How do you grip a surface where charged side chains sit right beside greasy ones and stretches of nearly bare backbone? That is the problem posed by this site on a Dabb family protein from Oceanispirochaeta, and the binder taking it on is a nanobody. Both the structures and the effects on binding described here are computed, with nothing measured.

Target (possibly one domain of the protein): MIKHVVMWTLKDKTKAEELKKAIDSMKGKISSLTDIECGINYNENADCDLVLISMHKTRQDLDAYQVDPIHKEVGVLIGGSVSSRHAVDFEY

Starting nanobody: EVQLLESGGGLVQPGGSLRLSCAASGRTFSTYLIGWFRQAPGKGREFVATISASGSWTYYGDSVKGRFTISRDNSKNTAYLQMNSLRAEDTAVYYCAALGRYYGGNSIEELYDYWGQGTQVTVSS

Modelled complex:
Amino acid sequence: MIKHVVMWTLKDKTKAEELKKAIDSMKGKISSLTDIECGINYNENADCDLVLISMHKTRQDLDAYQVDPIHKEVGVLIGGSVSSRHAVDFEY
Amino acid sequence: EVQLLESGGGLVQPGGSLRLSCAASGRTFSTYLIGWFRQAPGKGREFVATISASGSWTYYGDSVKGRFTISRDNSKNTAYLQMNSLRAEDTAVYYCAALGRYYGGNSIEELYDYWGQGTQVTVSS
Repeated sequence: MIKHVVMWTLKDKTKAEELKKAIDSMKGKISSLTDIECGINYNENADCDLVLISMHKTRQDLDAYQVDPIHKEVGVLIGGSVSSRHAVDFEY
Repeated sequence: EVQLLESGGGLVQPGGSLRLSCAASGRTFSTYLIGWFRQAPGKGREFVATISASGSWTYYGDSVKGRFTISRDNSKNTAYLQMNSLRAEDTAVYYCAALGRYYGGNSIEELYDYWGQGTQVTVSS
């Protein structure tokens, strides 16, 4: 099993709910995506504003997720809204 | 991978129209999201518009929404940018770009893997 974790800072923090809705909307629509969760940071002293945690059965499924047309559309919306991105992929 | 070549730029009066083309060669065009970006002299690259691989989803920058229309014809391996109601501030080099695999980035332009050489659009009376 693979977890894909991404953390962002937002150009405009008031868009966090809109981006969370877009991320959550992918759940159940992408066969290579086992599960997904999106969190909005509540701690004003934290480094980042928004987190995505996705789960995939295999490394090949994570690769398929990265080329999935639904994911790419959501990715463009996120890319227009962020000032930084950090990511880690790991097996569990 | 894909190679991209823009065409259709030129000189046009304010209020006029132009249609840019982005011809693609190489591997499967129909799997790429296509975007248009522009860069005015002395400025950074600005996102203009993007279109999904199927053509069913589009997204526009705020400065061009309602005036520009992105489209594609996968049978011709070509994307288009129809630019209407042109203004002096639309003067820029326009670049076509392709997103094949999403790696993420710190900005929207970093999402796009492949880039054309650009075509000049000049809006002047």

Numbering runs sequentially along each chain, without an antibody scheme. The target's helical surface offers charges at D63, K72 and E73, a hydrophobic patch at V76 and L77, and exposed backbone at G79 and G80, with a strand at S83 to R85 alongside. The nanobody's CDR1 meets K72, CDR2 covers E73, V76 and L77, and CDR3 stretches from D63 to the strand. Each design is made from the baseline, the best sequence so far, and compared with it.

## Design 1: N106→P + Y112→F

This CDR3 pair ranks far lower than the start. The binder's N106 lies against the target's S84 and hydrogen-bonds to the R85 backbone, while Y112 only grazes the target's V76. The variant has no reliable pose. Proline cannot donate that hydrogen bond and restricts the loop, which may be the trouble, but the loss of the tyrosine hydroxyl could also contribute.

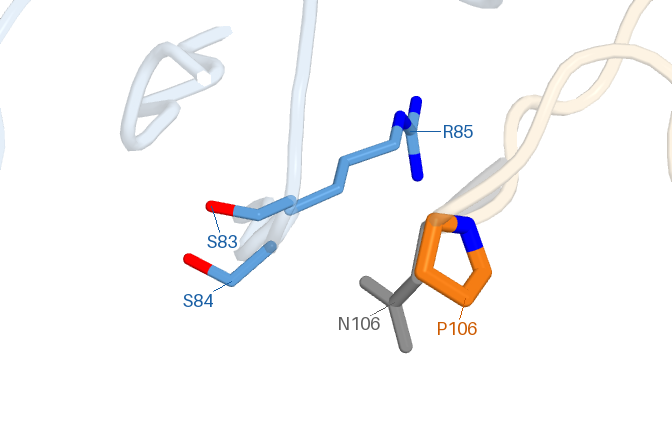
N106→P near the target's S83, S84 and R85, with the old side chain gray, the new one orange and target residues blue. These views use one predicted model apiece and draw its polar contacts as dashes; the discussion ignores those that don't recur across predictions.

## Design 2: G105→D

Predicted affinity falls sharply with G105→D. The glycine, in CDR3, just brushes the target's V82 and R85. An aspartate might seem a natural partner for that arginine, yet no dependable pose emerges. Perhaps the loop needs glycine's backbone freedom, or has no room for a carboxylate.

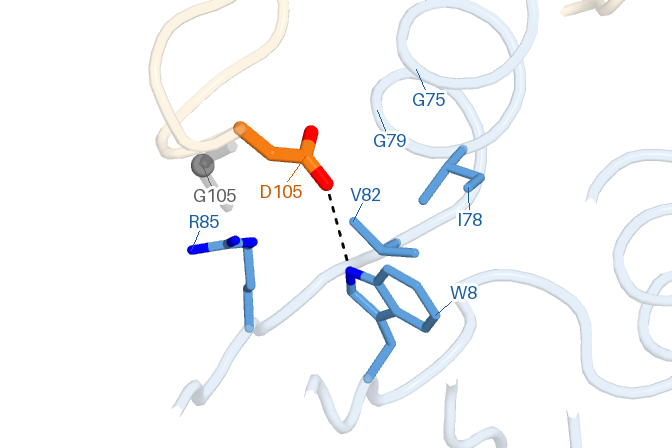
G105→D with the target's W8, G75, I78, G79, V82 and R85.

## Design 3: I108→H

I108→H underperforms badly in silico. In the baseline, this CDR3 isoleucine rests on the target's V76, G79 and G80 and makes a backbone hydrogen bond with G79. With histidine, the complex cannot be placed with confidence. A polar ring is probably a poor substitute for an aliphatic side chain on valine and glycines.

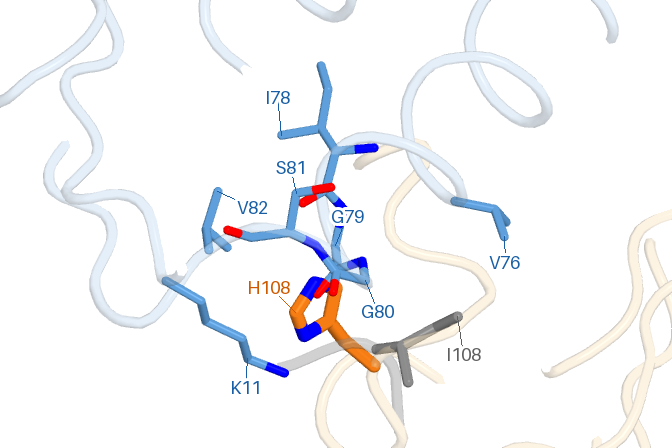
I108→H laid onto the earlier design's pose, near the target's V76, G79 and G80.

## Design 4: G55→S + N106→T

Together these replacements rank higher. Position 55, in CDR2, has no persistent target contact as either residue. In CDR3, T106 gives up asparagine's hydrogen bond to the target's R85 backbone and lies along V82, S83 and S84, a surface that plausibly suits its short, branched side chain.

The surrounding loop adjusts too. The backbone bond with the target's G79 passes from I108 to S107, and I108 stops resting on G79. The binder's Y103 loses its backbone bond to R85, while Y102 gains packing on the target's Q66. The contacts point toward T106, though neither replacement is tested alone. Both enter the baseline.

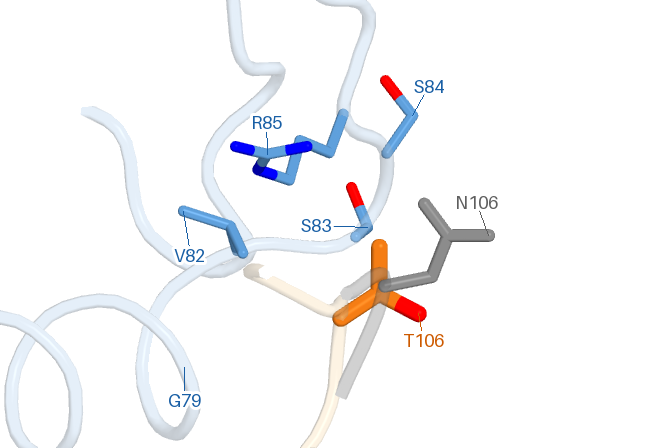
N106→T with the target's G79, V82, S83, S84 and R85.

## Design 5: W57→D

This design ranks far below the new baseline. The binder's W57, in CDR2, spreads across the target's E73, V76 and L77, and the aspartate variant yields no trustworthy pose. It removes a broad nonpolar face and would put a negative charge near E73, both likely costs.

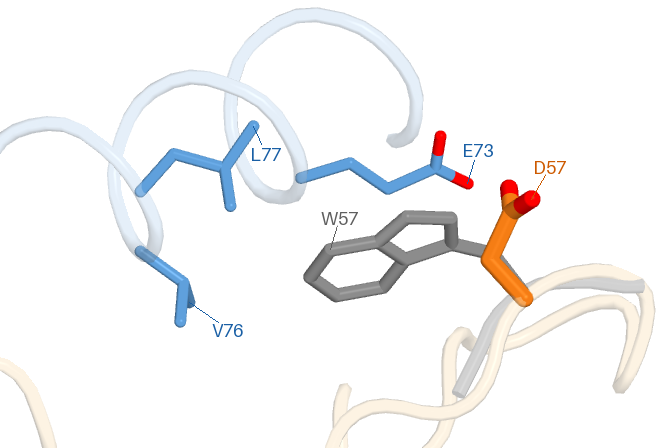
W57→D laid onto the earlier design's pose, with the target's E73, V76 and L77.

## Design 6: S107→H + I108→L

Predicted affinity drops steeply for this CDR3 pair. H107 only skims the target's G79, without the backbone hydrogen bond that S107 makes, and the binder's Y102 loses its packing on the target's Q66. L108 still covers the target's V76 and G80 and adds G79. Since the hydrophobic contact survives, I suspect the lost backbone bond, although leucine's different shape may matter too.

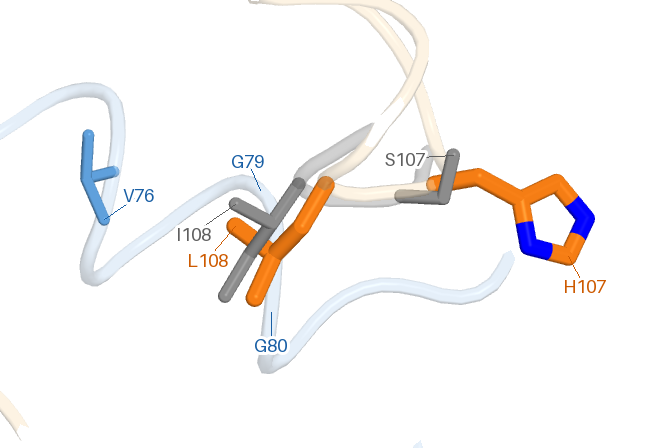
S107→H + I108→L with the target's V76, G79 and G80.

## Design 7: W57→L

W57→L underperforms by a wide margin in silico. Leucine keeps the position hydrophobic, yet the tryptophan's contacts with the target's E73, V76 and L77 again give way to an uncertain pose. Charge alone therefore seems not to explain the aspartate result. What both variants lack is the large, flat ring.

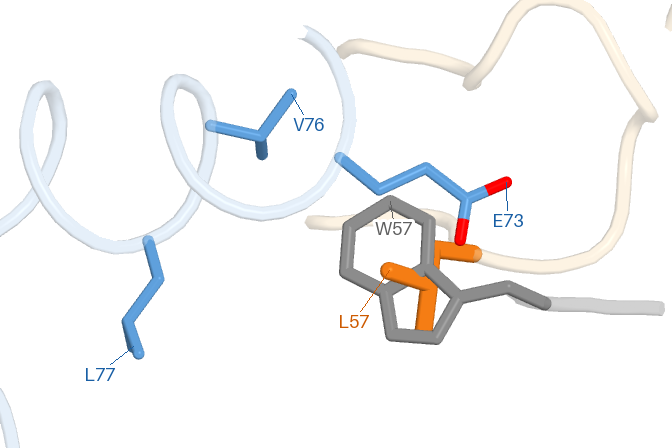
W57→L with the target's E73, V76 and L77.

## Design 8: Y103→R + L111→V

This CDR3 pair ranks far higher. Position 103 barely reaches the target's R85 as either tyrosine or arginine. L111 sits firmly on the target's V76, whereas the shorter V111 lightly touches G75, V76 and G79. Elsewhere, the binder's Y112 settles onto V76 and L33 onto E73, while Y59 leaves V76 and Y102 loses its packing on Q66.

A smaller residue at 111 may let its neighbours fit differently, but the contacts do not account for so large a gain, and the credit cannot be split. Both replacements are carried forward.

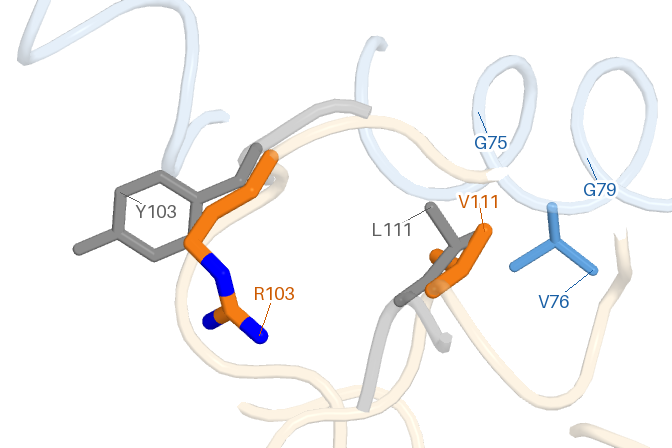
Y103→R + L111→V with the target's G75, V76 and G79.

## Design 9: I108→W + V111→N

Here predicted affinity falls a long way. W108 keeps isoleucine's contacts with the target's V76 and G80 and extends to L77, while N111 touches the same residues as valine, just as lightly. The binder's W57 loses L77, and T106 trades the target's S83 for R85. New packing of L33 on V76 and Y102 on Q66 does not rescue the design. The added tryptophan may crowd W57 off its patch, and asparagine brings a polar amide to a nonpolar spot.

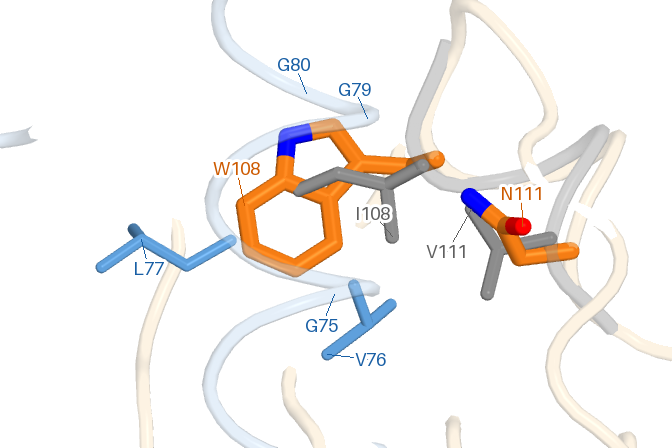
I108→W + V111→N with the target's G75, V76, L77, G79 and G80.

## Design 10: Y102→N + S107→L

The combination ranks much lower. In the baseline CDR3, Y102 lies on the target's H71 and G75 and bonds backbone to backbone with Q66, as S107 does with G79. The variant has no convincing pose. Losing the ring or adding bulk at 107 could each unsettle the loop.

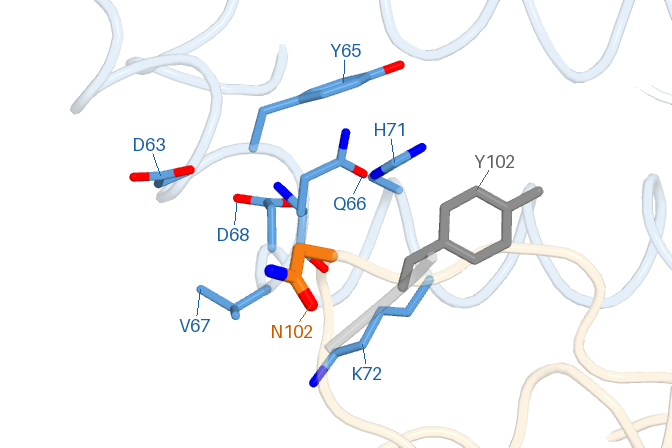
Y102→N laid onto the earlier design's pose, near the target's Q66, H71 and K72.

## Design 11: A53→E

A53→E outperforms the baseline in silico. The CDR2 alanine has no lasting contact, but glutamate reaches the target's P69 and forms a salt bridge with K72. That lysine is already held by the binder's L33 and L99 and by the backbones of T31 and G100, so the carboxylate likely adds a charge partner without displacing anything. This single replacement joins the baseline.

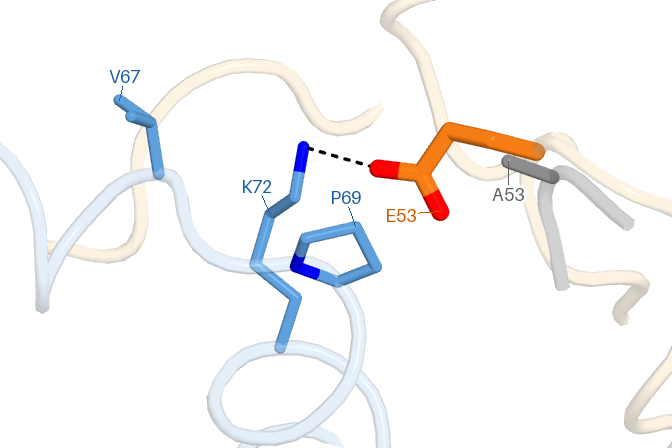
A53→E with the target's V67, P69 and K72.

## Design 12: Y102→S

With serine at 102, predicted affinity falls heavily. The backbone bond to the target's Q66 remains, but the side chain touches K72 in place of H71 and G75. The binder's R101 gains hydrogen bonds to Q66 and the D63 backbone, which evidently do not compensate. The tyrosine ring probably matters because it fills the space over G75, where the target has no side chain.

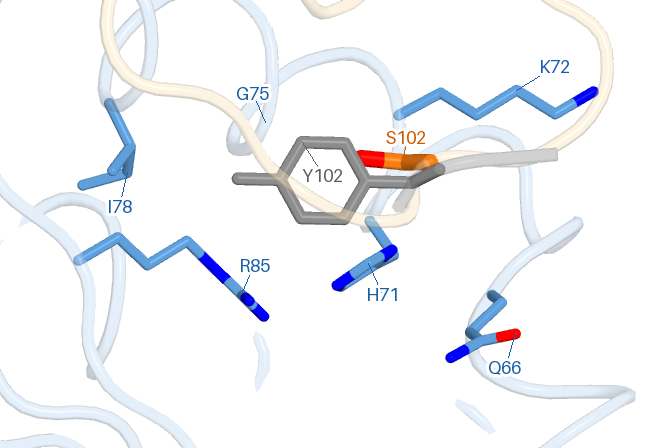
Y102→S with the target's Q66, H71, K72, G75, I78 and R85.

## Design 13: L33→R + S107→Y

This pair lands far lower in the ranking, and its pose is unreliable. In CDR1, L33 normally leans on the target's K72, where arginine would bring like charges together. In CDR3, tyrosine adds bulk where S107 bonds to the target's G79 backbone. Either could be responsible.

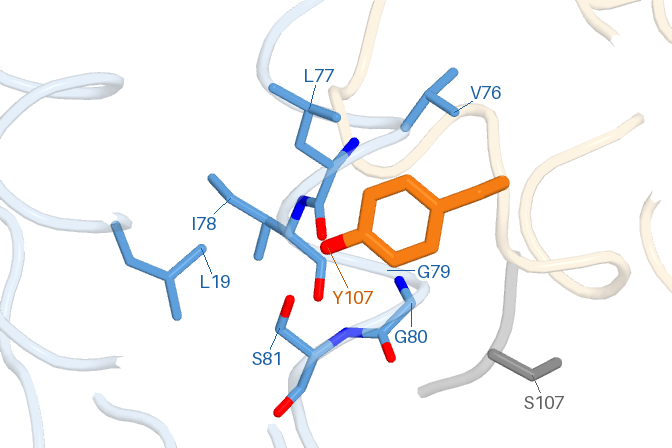
S107→Y laid onto the earlier design's pose, near the target's V76, G79 and G80.

## Design 14: T31→I + E53→P

These replacements underperform in silico. I31 in CDR1 keeps threonine's backbone hydrogen bond to the target's K72. P53 in CDR2 still touches the target's P69 but cannot form the salt bridge with K72. Although I31 may contribute, the result supports the idea that glutamate helps through its charge.

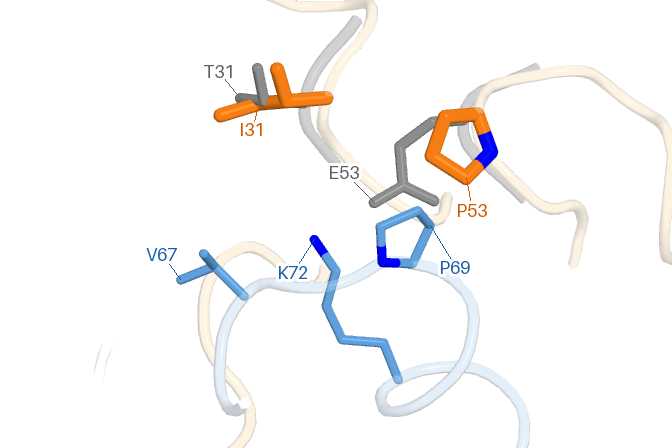
T31→I + E53→P with the target's V67, P69 and K72.

## Design 15: Y59→N + Y102→N

Predicted affinity falls, though less than in the other designs that replace Y102. In CDR2, N59 retains only a faint contact with the target's L77, which Y59 lies against. N102 keeps the Q66 backbone bond, hydrogen-bonds to the target's H71 and packs against H71 and K72, but leaves G75 uncovered.

The binder's R101 exchanges its D63 salt bridge for hydrogen bonds to Q66 and the D63 backbone, I108 loses the target's G80, and T106 gains R85. Asparagine's bonds to H71 may partly make up for the ring, which would suggest that S107→L contributes to the larger drop in design 10.

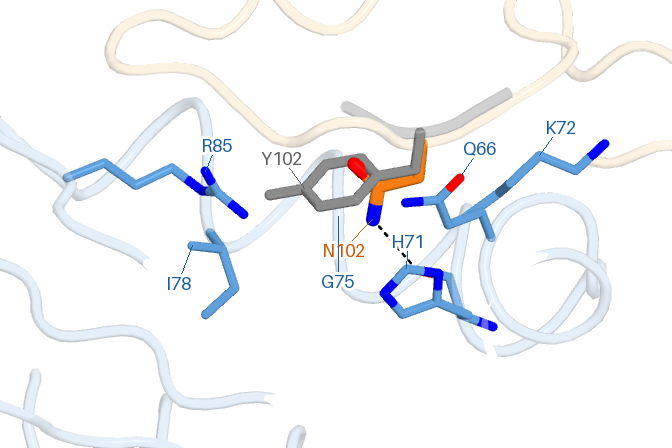
Y102→N with the target's Q66, H71, K72, G75, I78 and R85.

## Design 16: L99→S + S107→G

This CDR3 pair ranks lower. S99 swaps leucine's packing on the target's K72 for a backbone hydrogen bond, and G107 preserves the bond with G79. The binder's T50 and Y59 gain contact with the target's V76 as Y112 loses it, and R101 trades its D63 salt bridge for a bond to that residue's backbone. The lost leucine packing and salt bridge are plausible costs, but glycine may also loosen the loop.

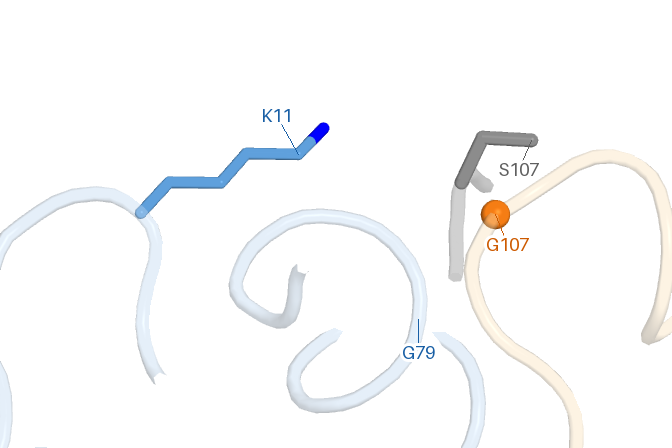
S107→G with the target's K11 and G79.

## What this target wants

The best overall is design 11, which carries A53→E + G55→S + Y103→R + N106→T + L111→V. It ranks far higher than the start and has a confidently predicted interface.

Final nanobody: EVQLLESGGGLVQPGGSLRLSCAASGRTFSTYLIGWFRQAPGKGREFVATISESSSWTYYGDSVKGRFTISRDNSKNTAYLQMNSLRAEDTAVYYCAALGRYRGGTSIEEVYDYWGQGTQVTVSS

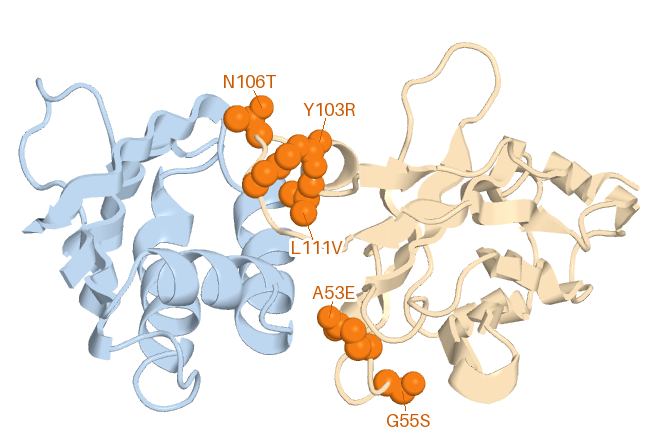
The final complex, with the target pale blue, the binder pale orange and side chains that differ from the start as orange spheres.

Around the target's K72, the predictions favor nonpolar packing from the binder's L33 and L99, backbone bonds from positions 31 and 100, and an acidic partner at 53. Over the target's V76 and L77, they favor the broad ring of W57, supported by Y59, Y112 and an aliphatic I108. The binder's Y102 covers the target's H71 and G75, while R101 pairs with D63.

Toward the target's G79 and the strand, the preference is for compact binder residues: G105, T106 and an S107 that keeps its backbone bond. R103 and V111 are favored as a pair, for reasons the contacts leave unclear.

The predictions argue against shrinking the rings at 57 and 102, or introducing aspartate at 105 or histidine at 108. Bulk at 107 or 108, proline at 106 and a positive charge beside the target's K72 also look risky, though that evidence comes from paired replacements.